The target is the DnrO protein from Xanthomonadales.

Target sequence: MKTRYAFPLLISTFVFASLPAIAQHEHDEHASHASPAAVAIPAQRHATDAPLRDGMARIRVALDELSHYEMGHMPQSVAVERVDAIKAATDSIFANCKLAPDADVALHAMLVPLLNGINAFRTDPADTSTVVAMRQAIADYPRVFDDPNWQPTADAGSEHAH

Starting minibinder: QSSFRHFYPRFLKYAKKVLKQRGEKLKAEGYSRKEIKEILSKQALKMAYNTFNALGYTNPEDYKLFQEEMLEVVEEVLEELAQ

Backbone model:
């Protein structure tokens, strides 16, 4: 096995030191109190289109499978593939769904936290709490959107794995 | 798949609602316009960083545009809070 410490990429970027050193929140450890991830539940659920319904179904399947990763029953490489599938489905929704303006904002309120969870997983795939965060990001989807494909009983079997 | 240029205007609408909700809370808690601007600008740039990277965009000119547009949203929020 040959070493590959080509640290090549760094080059271009010390020039981008103007990027605000990310303002890494060293004292961000209490982020658990920062803000709730609650999504506003409308009095009447928003309509869905086929791209939204199809993409959300793919996200649901991948998140259901990731419960096995949370329990230690799935190799990390497989979990990465499932999260990549969630990312791809999310990209497809953004590219193809066409919603009324208030529905589009409501969708972003769920999909943006989902993207943040995807990014957190990719930064530290061993941290399974990021899977919980991704699931929580879309937990209110069936209360916000009228999606006939979102069948409650589809999750019953995997939920009993203690 | 979706280009950054197609994505970011829709994201800005969402971001404005998030930033305005927080700005209203900060104003009700007695923060000055200057303090609110600093807090919201920091949040806006963090949102830009996290979202740009999560979507896999890499073009530095697009990132600079995204940052500039997010800071413009903060100014819009500040103007609305002043009413």
């Amino acid at each position: 096995m040959k070493t590959r410490y080509a640290f090549p990429l760094l080059i271009s970027t010390f020039v981008f030191a103007s990027l605000p050193a990310i303002a890494q929140h060293e004292h961000d450890e209490h982020a658990s109190h920062a803000s709730p991830a609650a999504v506003a539940i409308p009095a009447q659920r928003h309509a869905t289109d086929a791209p939204l319904r199809d993409g959300m179904a793919r996200i649901r399947v991948a998140l259901d499978e990731l419960s096995h990763y949370e329990m230690g029953h799935m190799p990390q490489s497989v979990a990465v593939e499932r999260v990549d599938a969630i990312k791809a489905a999310t990209d497809s929704i953004f590219a193809n769904c066409k919603l009324a303006p208030d529905a589009d904002v409501a969708l972003h309120a769920m999909l943006v936290p989902l993207l943040n969870g995807i990014n957190a997983f990719r930064t530290d795939p061993a941290d399974t709490s990021t899977v919980v965060a991704m699931r929580q990001a879309i937990a209110d989807y069936p209360r916000v959107f009228d999606d006939p494909n979102w069948q409650p009983t589809a999750d019953a079997g995997s939920e009993h794995a203690h | 798949q979706s280009s950054f240029r197609h994505f970011y205007p829709r994201f800005l609408k969402y971001a404005k609602k998030v930033l305005k909700q927080r700005g209203e809370k900060l104003k009700a808690e007695g923060y000055s316009r200057k303090e609110i601007k600093e807090i919201l600008s920091k949040q806006a740039l963090k949102m830009a960083y996290n979202t740009f990277n999560a979507l896999g965009y890499t073009n530095p000119e697009d990132y600079k545009l995204f940052q500039e547009e997010m800071l413009e949203v903060v100014e819009e929020v500040l103007e609305e809070l002043a009413q």

All structures and binding effects here are model predictions, so experiments might show something different.

Changing the binder's phenylalanine 11 to tyrosine places the first candidate level with the starting design in predicted binding. Phe11, on helix 1, rests against target Val112. Tyrosine keeps that contact and also reaches target His108 in a shifted pose, with no evident benefit. The starting sequence remains the working design.

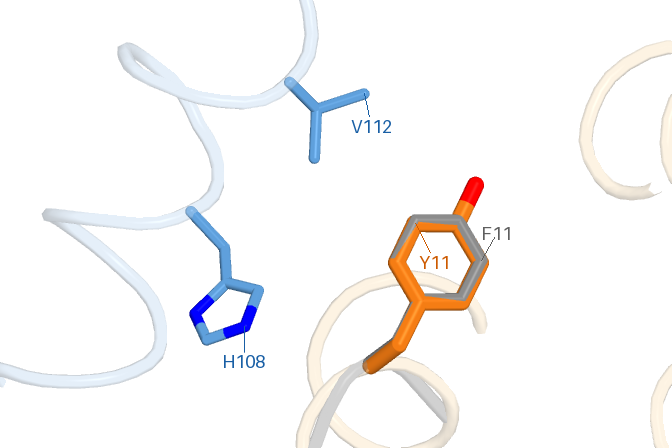
Phenylalanine 11 to tyrosine, with the old side chain in gray overlaid on the new pose, the new one in orange, and target His108 and Val112 in blue. Only one of the repeated predictions is pictured each time, with dashes for its possible hydrogen bonds; the text counts only contacts that most of the models share.

For leucine 55 to methionine, the model expects binding to rise sharply. Both side chains reach from helix 2 to target Phe94 and Leu115, but the longer, unbranched methionine may let the binder settle more comfortably. As the pose shifts, binder His6 gains a hydrogen bond to the target's Phe94 backbone and contact with its Ala95, while binder Arg10 gains a hydrogen bond to the target's Cys97 backbone. This becomes the working design.

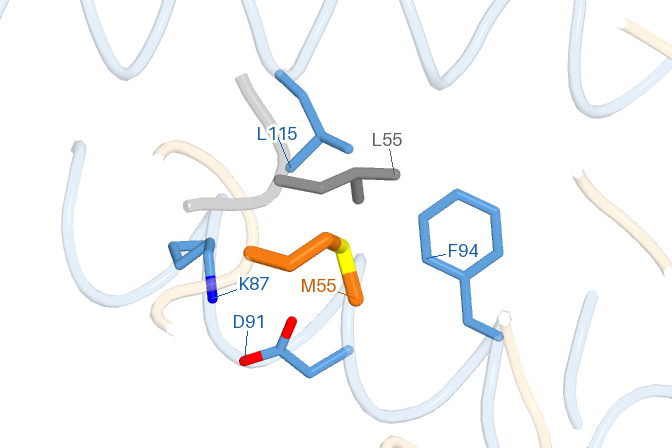
Leucine 55 to methionine, with target Lys87, Asp91, Phe94 and Leu115.

With lysine 46 to phenylalanine plus alanine 54 to aspartate, we'd expect much weaker binding than the working design's. On helix 2, Lys46 contacts target His27 and Ala54 contacts target Leu115, but the candidate cannot be placed reliably. A charge beside that leucine could be costly, though neither substitution is isolated. Both are dropped.

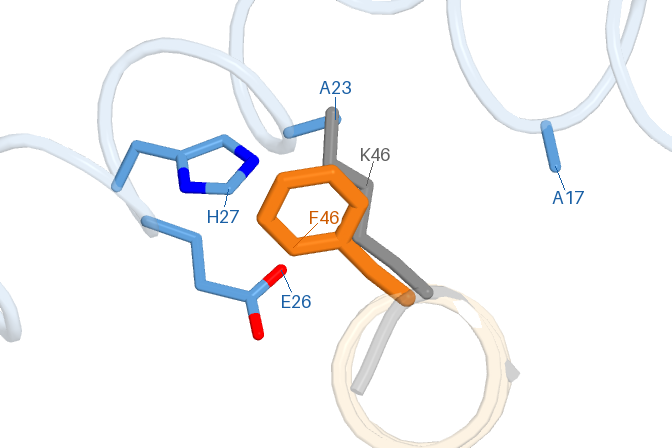
Lysine 46 to phenylalanine, overlaid on the earlier pose near target Glu26 and His27.

The model estimates that phenylalanine 11 to asparagine greatly diminishes binding. No convincing complex forms, probably because a small polar amide cannot cover target Val112 as the ring does. Phe11 stays.

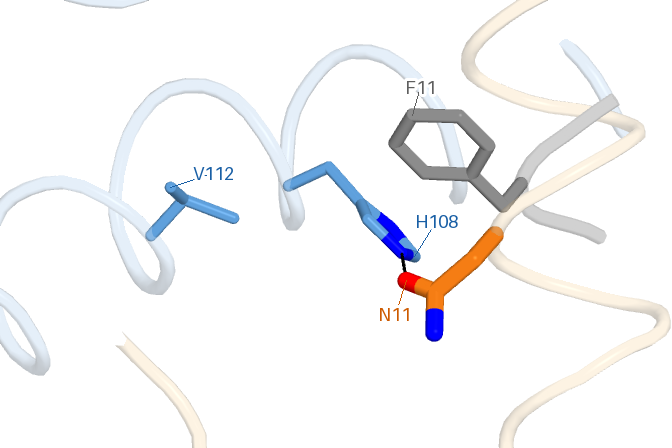
Phenylalanine 11 to asparagine, with target His108 and Val112.

Lysine 46 to histidine with alanine 54 to arginine is predicted to be strongly affinity-lowering. The original residues meet target His27 and Leu115, respectively, whereas this candidate has no dependable pose. Arginine may be too bulky and polar for the space alanine occupies, although the histidine could contribute. Neither is kept.

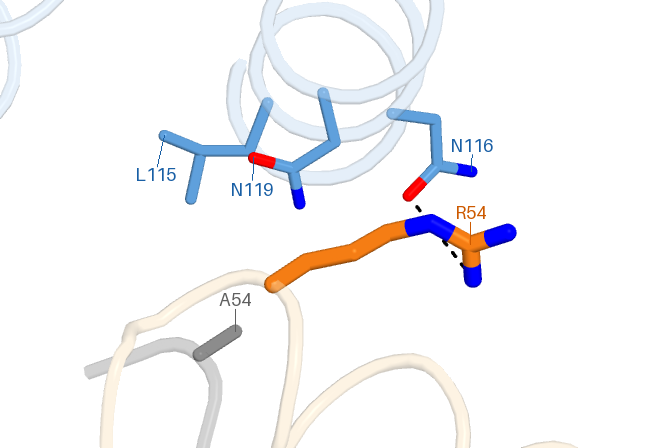
Alanine 54 to arginine, with target Leu115, Asn116 and Asn119.

Modelling histidine 6 to lysine against the target places it below the working design. His6, on helix 1, hydrogen-bonds to the backbone of target Phe94 and Ala95 and lies against the latter. In the shifted pose, lysine retains only the bond to Ala95, suggesting that the compact ring fits this spot better here. His6 stays.

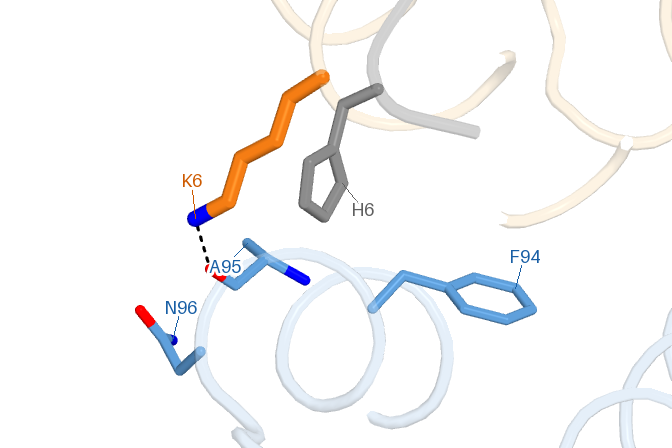
Histidine 6 to lysine, with target Phe94, Ala95 and Asn96.

For phenylalanine 11 to valine, binding is expected to fall steeply. The ring that met target Val112 is gone, and the model finds no trustworthy placement. Valine is hydrophobic but short, so greasiness alone seems insufficient without an aromatic ring's reach. The working design is unchanged.

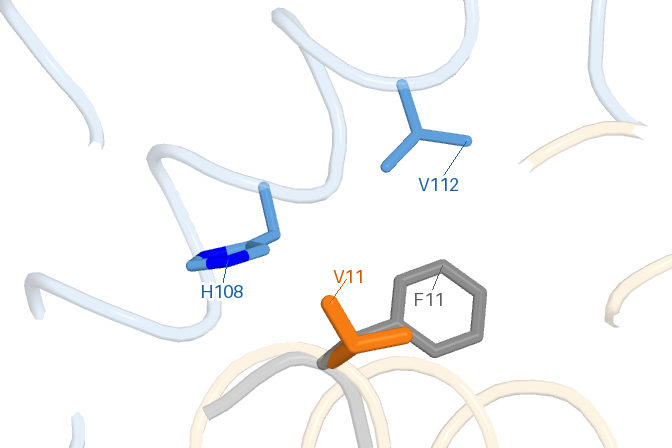
Phenylalanine 11 to valine, overlaid on the earlier pose beside target His108 and Val112.

Combining phenylalanine 7 to serine with glutamine 21 to leucine, we'd expect far weaker binding. On helix 1, Phe7 sits against target Phe94, while Gln21 only grazes target Ala37 and Ala38. The candidate's pose is uncertain. Lost aromatic packing is the likelier cause, but the two effects cannot be separated, and both substitutions are discarded.

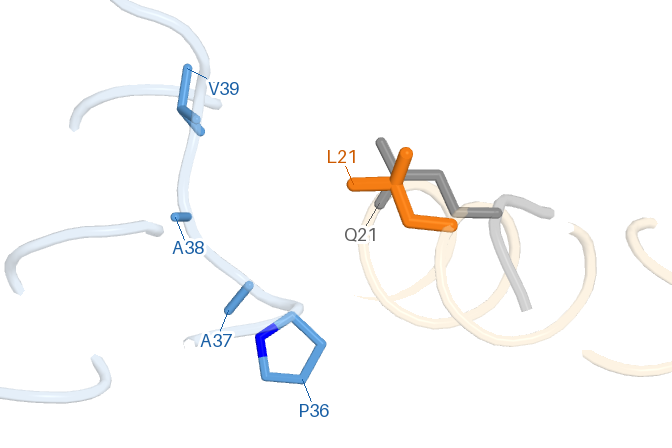
Glutamine 21 to leucine, with target Pro36, Ala37, Ala38 and Val39.

By the model's estimate, histidine 6 to isoleucine plus glutamine 43 to lysine diminishes binding. Isoleucine's side chain cannot hydrogen-bond and merely brushes target Phe94 and Ala95, which may explain the decline. Position 43, on helix 2, trades a faint contact with target His30 for one with Glu29. Binder Arg22 gains a salt bridge to target Asp28, apparently too little to compensate, and the pair is dropped.

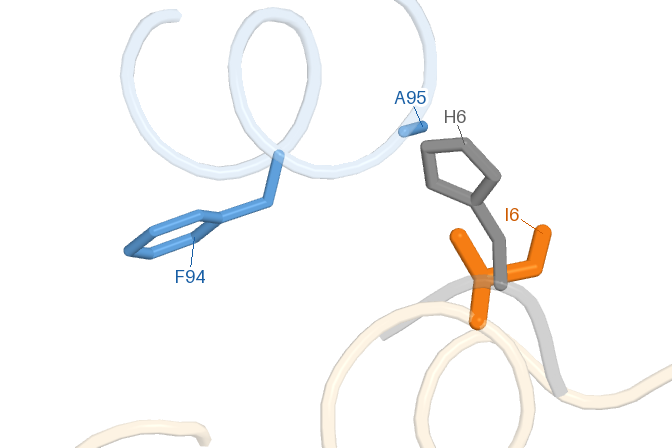
Histidine 6 to isoleucine, with target Phe94 and Ala95.

Valine 18 to glutamate with tyrosine 49 to alanine is predicted to preserve affinity. These positions, on helices 1 and 2, make no consistent target contact before or after, which fits the result even though the pose moves. Neither substitution is carried forward.

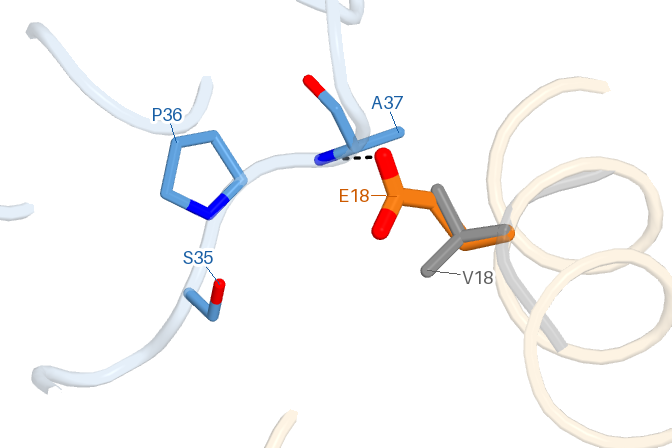
Valine 18 to glutamate, with the old binder overlaid on the new pose near target Ser35, Pro36 and Ala37.

The prediction for serine 2 to valine plus lysine 17 to leucine puts this candidate above the working design. In the binder's N-terminal loop, Ser2 touches target Ala95, and valine adds Phe94. On helix 1, Lys17 touches target Val105, and leucine adds Ala38 and Val39. Broader hydrophobic contact plausibly outweighs the loss of binder His6's packing against target Ala95, though either substitution could be responsible. Both join the working design.

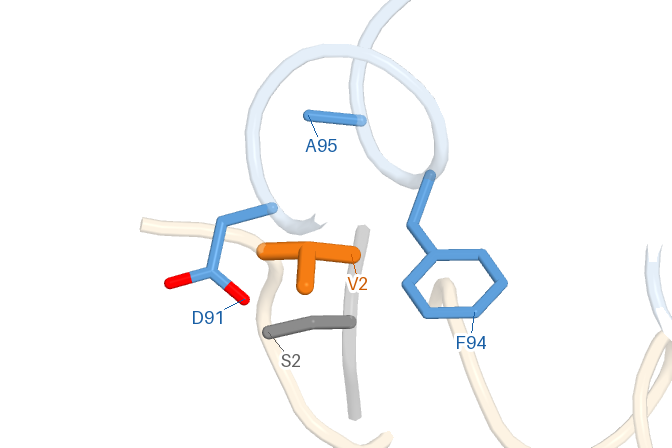
Serine 2 to valine, with target Asp91, Phe94 and Ala95.

For phenylalanine 11 to tyrosine with lysine 46 to glutamate, the model expects binding to hold. Tyrosine again preserves the contact with target Val112. Binder position 46 now has no lasting target contact with either side chain, which may be why reversing its charge is tolerated. The working design stays as it is.

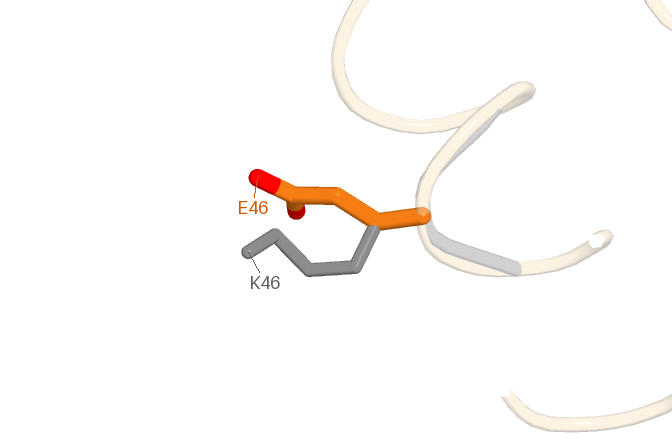
Lysine 46 to glutamate, with the old binder overlaid on the new pose and no target residue close enough to draw.

With valine 18 to methionine and alanine 54 to leucine, we'd expect binding to be much weaker. Met18 firms up a marginal contact with target Ala38, and Leu54 adds target Asn116 to alanine's Leu115 and Asn119. However, the pose shifts, so binder Met55 loses target Leu115 and binder Leu17 loses target Val39. Extra bulk at position 54 may push helix 2 out of place, though that substitution is not tested alone. Both are rejected.

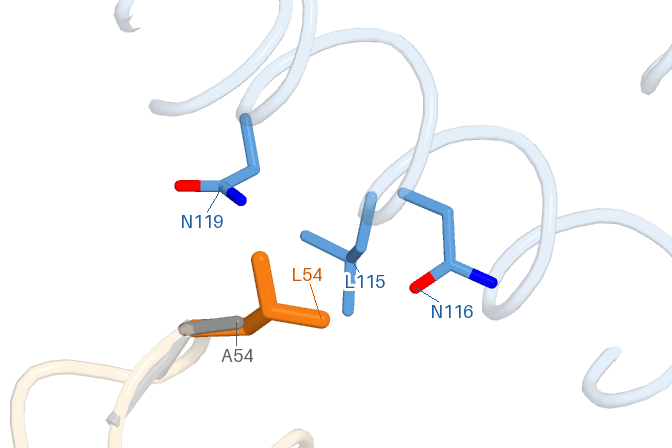
Alanine 54 to leucine, with the old binder overlaid on the new pose beside target Leu115, Asn116 and Asn119.

The model estimates that leucine 45 to valine plus glutamate 75 to arginine leaves binding about the same. Neither position, on helices 2 and 3 respectively, engages the target steadily in either version. Binder Leu17 loses target Val39 at no apparent net cost. The pair is not adopted.

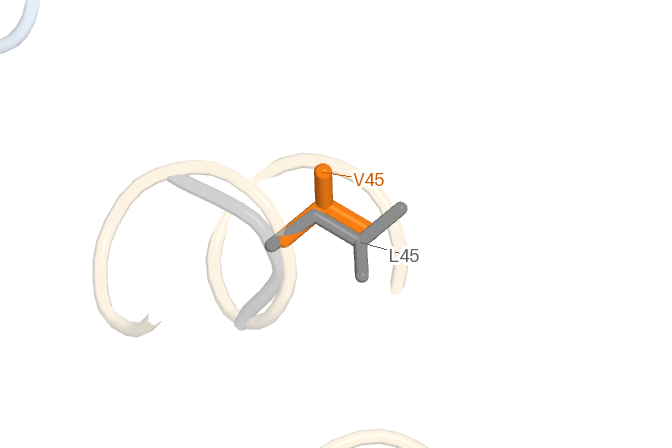
Leucine 45 to valine, with the old binder overlaid on the new pose and no target residue within drawing range.

Lysine 13 to proline with arginine 22 to leucine is predicted to enhance affinity. Both are on helix 1, where position 13 only skims target Val105 and position 22 has no regular partner, before or after. In the shifted pose, binder Gln21 gains a hydrogen bond to the target's Ala37 backbone, while binder Leu17 loses target Val39. Proline can bend a helix and might reposition Gln21, but the substituted residues' own contacts don't explain the gain. Both enter the working design.

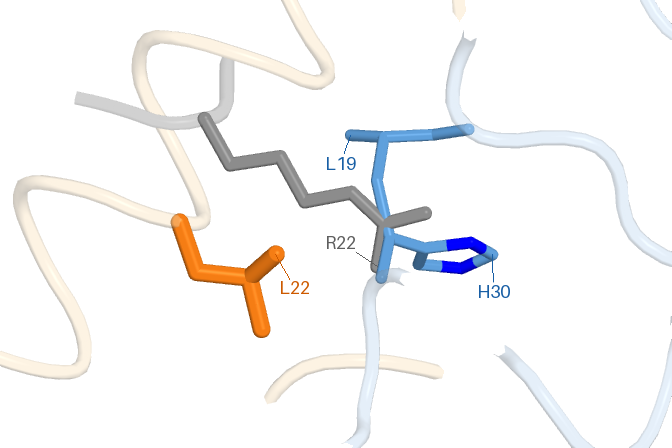
Arginine 22 to leucine, with target Leu19 and His30.

In this background, modelling histidine 6 to lysine places it level with the working design. His6 now offers just a hydrogen bond to the target's Phe94 backbone. Lysine instead bonds to the backbone of target Ala95 and rests against that residue, while binder Gln21 loses its bond to target Ala37. Histidine has less to give up than before, which may explain why the same substitution is now neutral. His6 is retained.

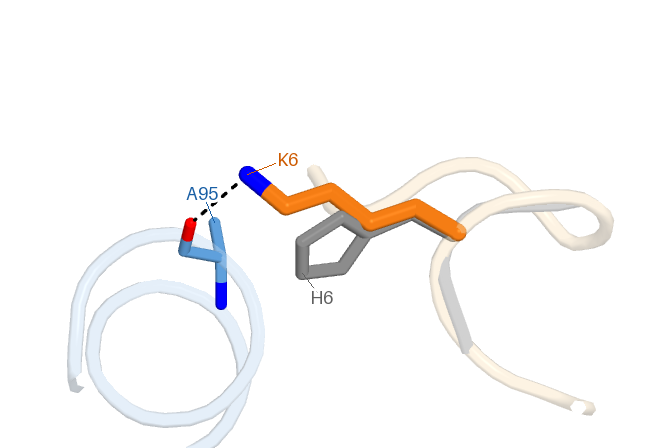
Histidine 6 to lysine, with the old binder overlaid on the new pose beside target Ala95.

For arginine 10 to alanine with phenylalanine 11 to arginine, the model expects binding to fall heavily. Arg10, on helix 1, forms a salt bridge with target Asp104 and hydrogen-bonds to the backbone of target Phe94 and Cys97. Alanine's methyl group can do neither, and the other substitution puts a charge where a ring met target Val112. Either could account for the lack of a credible pose, and neither is kept.

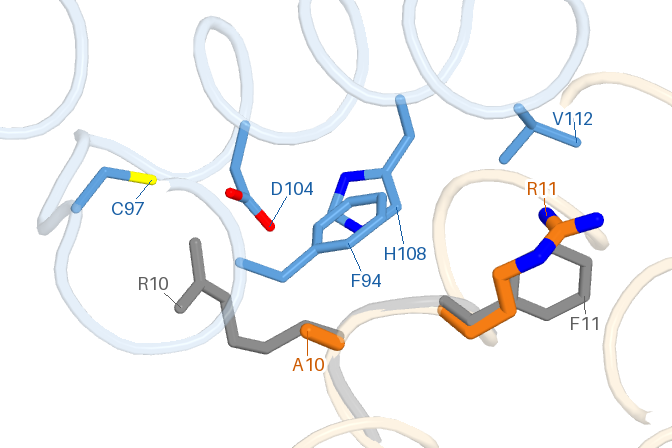
Arginine 10 to alanine and phenylalanine 11 to arginine, overlaid on the earlier pose with target Phe94, Cys97, Asp104, His108 and Val112.

The best design overall carries serine 2 to valine, lysine 13 to proline, lysine 17 to leucine, arginine 22 to leucine and leucine 55 to methionine. It is predicted to bind far better than the start, with a confidently modelled interface.

Final sequence: QVSFRHFYPRFLPYAKLVLKQLGEKLKAEGYSRKEIKEILSKQALKMAYNTFNAMGYTNPEDYKLFQEEMLEVVEEVLEELAQ

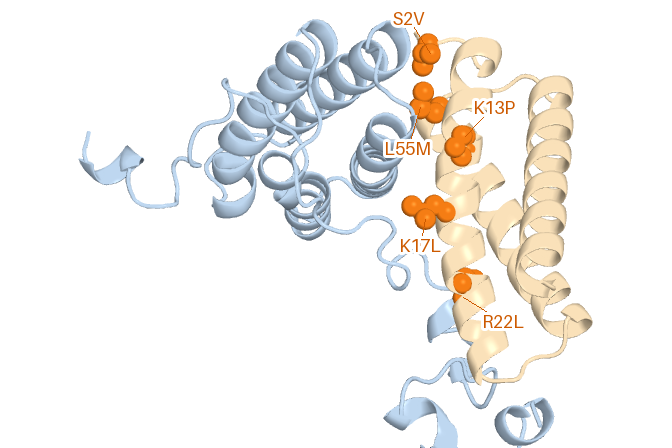
The final complex, with the target in pale blue, the binder in pale orange and side chains that differ from the start as orange spheres.

The predictions favor a binder that covers the target's hydrophobic residues while hydrogen-bonding to nearby backbone. On helix 1, that means aromatic rings: Phe7 against target Phe94, phenylalanine or tyrosine at position 11 against target Val112, and Tyr14, never varied here, against target His108, Ala109 and Val112. Binder Arg10 pairs with target Asp104 and, along with binder His6 and Gln21, bonds to the target's backbone. On helix 2, methionine is clearly preferred over leucine at position 55, spanning target Phe94 and Leu115, with a small alanine beside it at 54. The binder's hydrophobic Val2 and Leu17 are favored as a pair, as are Pro13 and Leu22, for less obvious reasons.

The same predictions argue against small or nonaromatic residues at binder position 11. On evidence from paired substitutions only, they also discourage bulk or charge at 54, a purely hydrophobic side chain at 6, and removing Phe7 or Arg10. Substitutions away from the interface mostly leave predicted binding unchanged, and an added contact seems to help only when the rest of the interface stays well seated.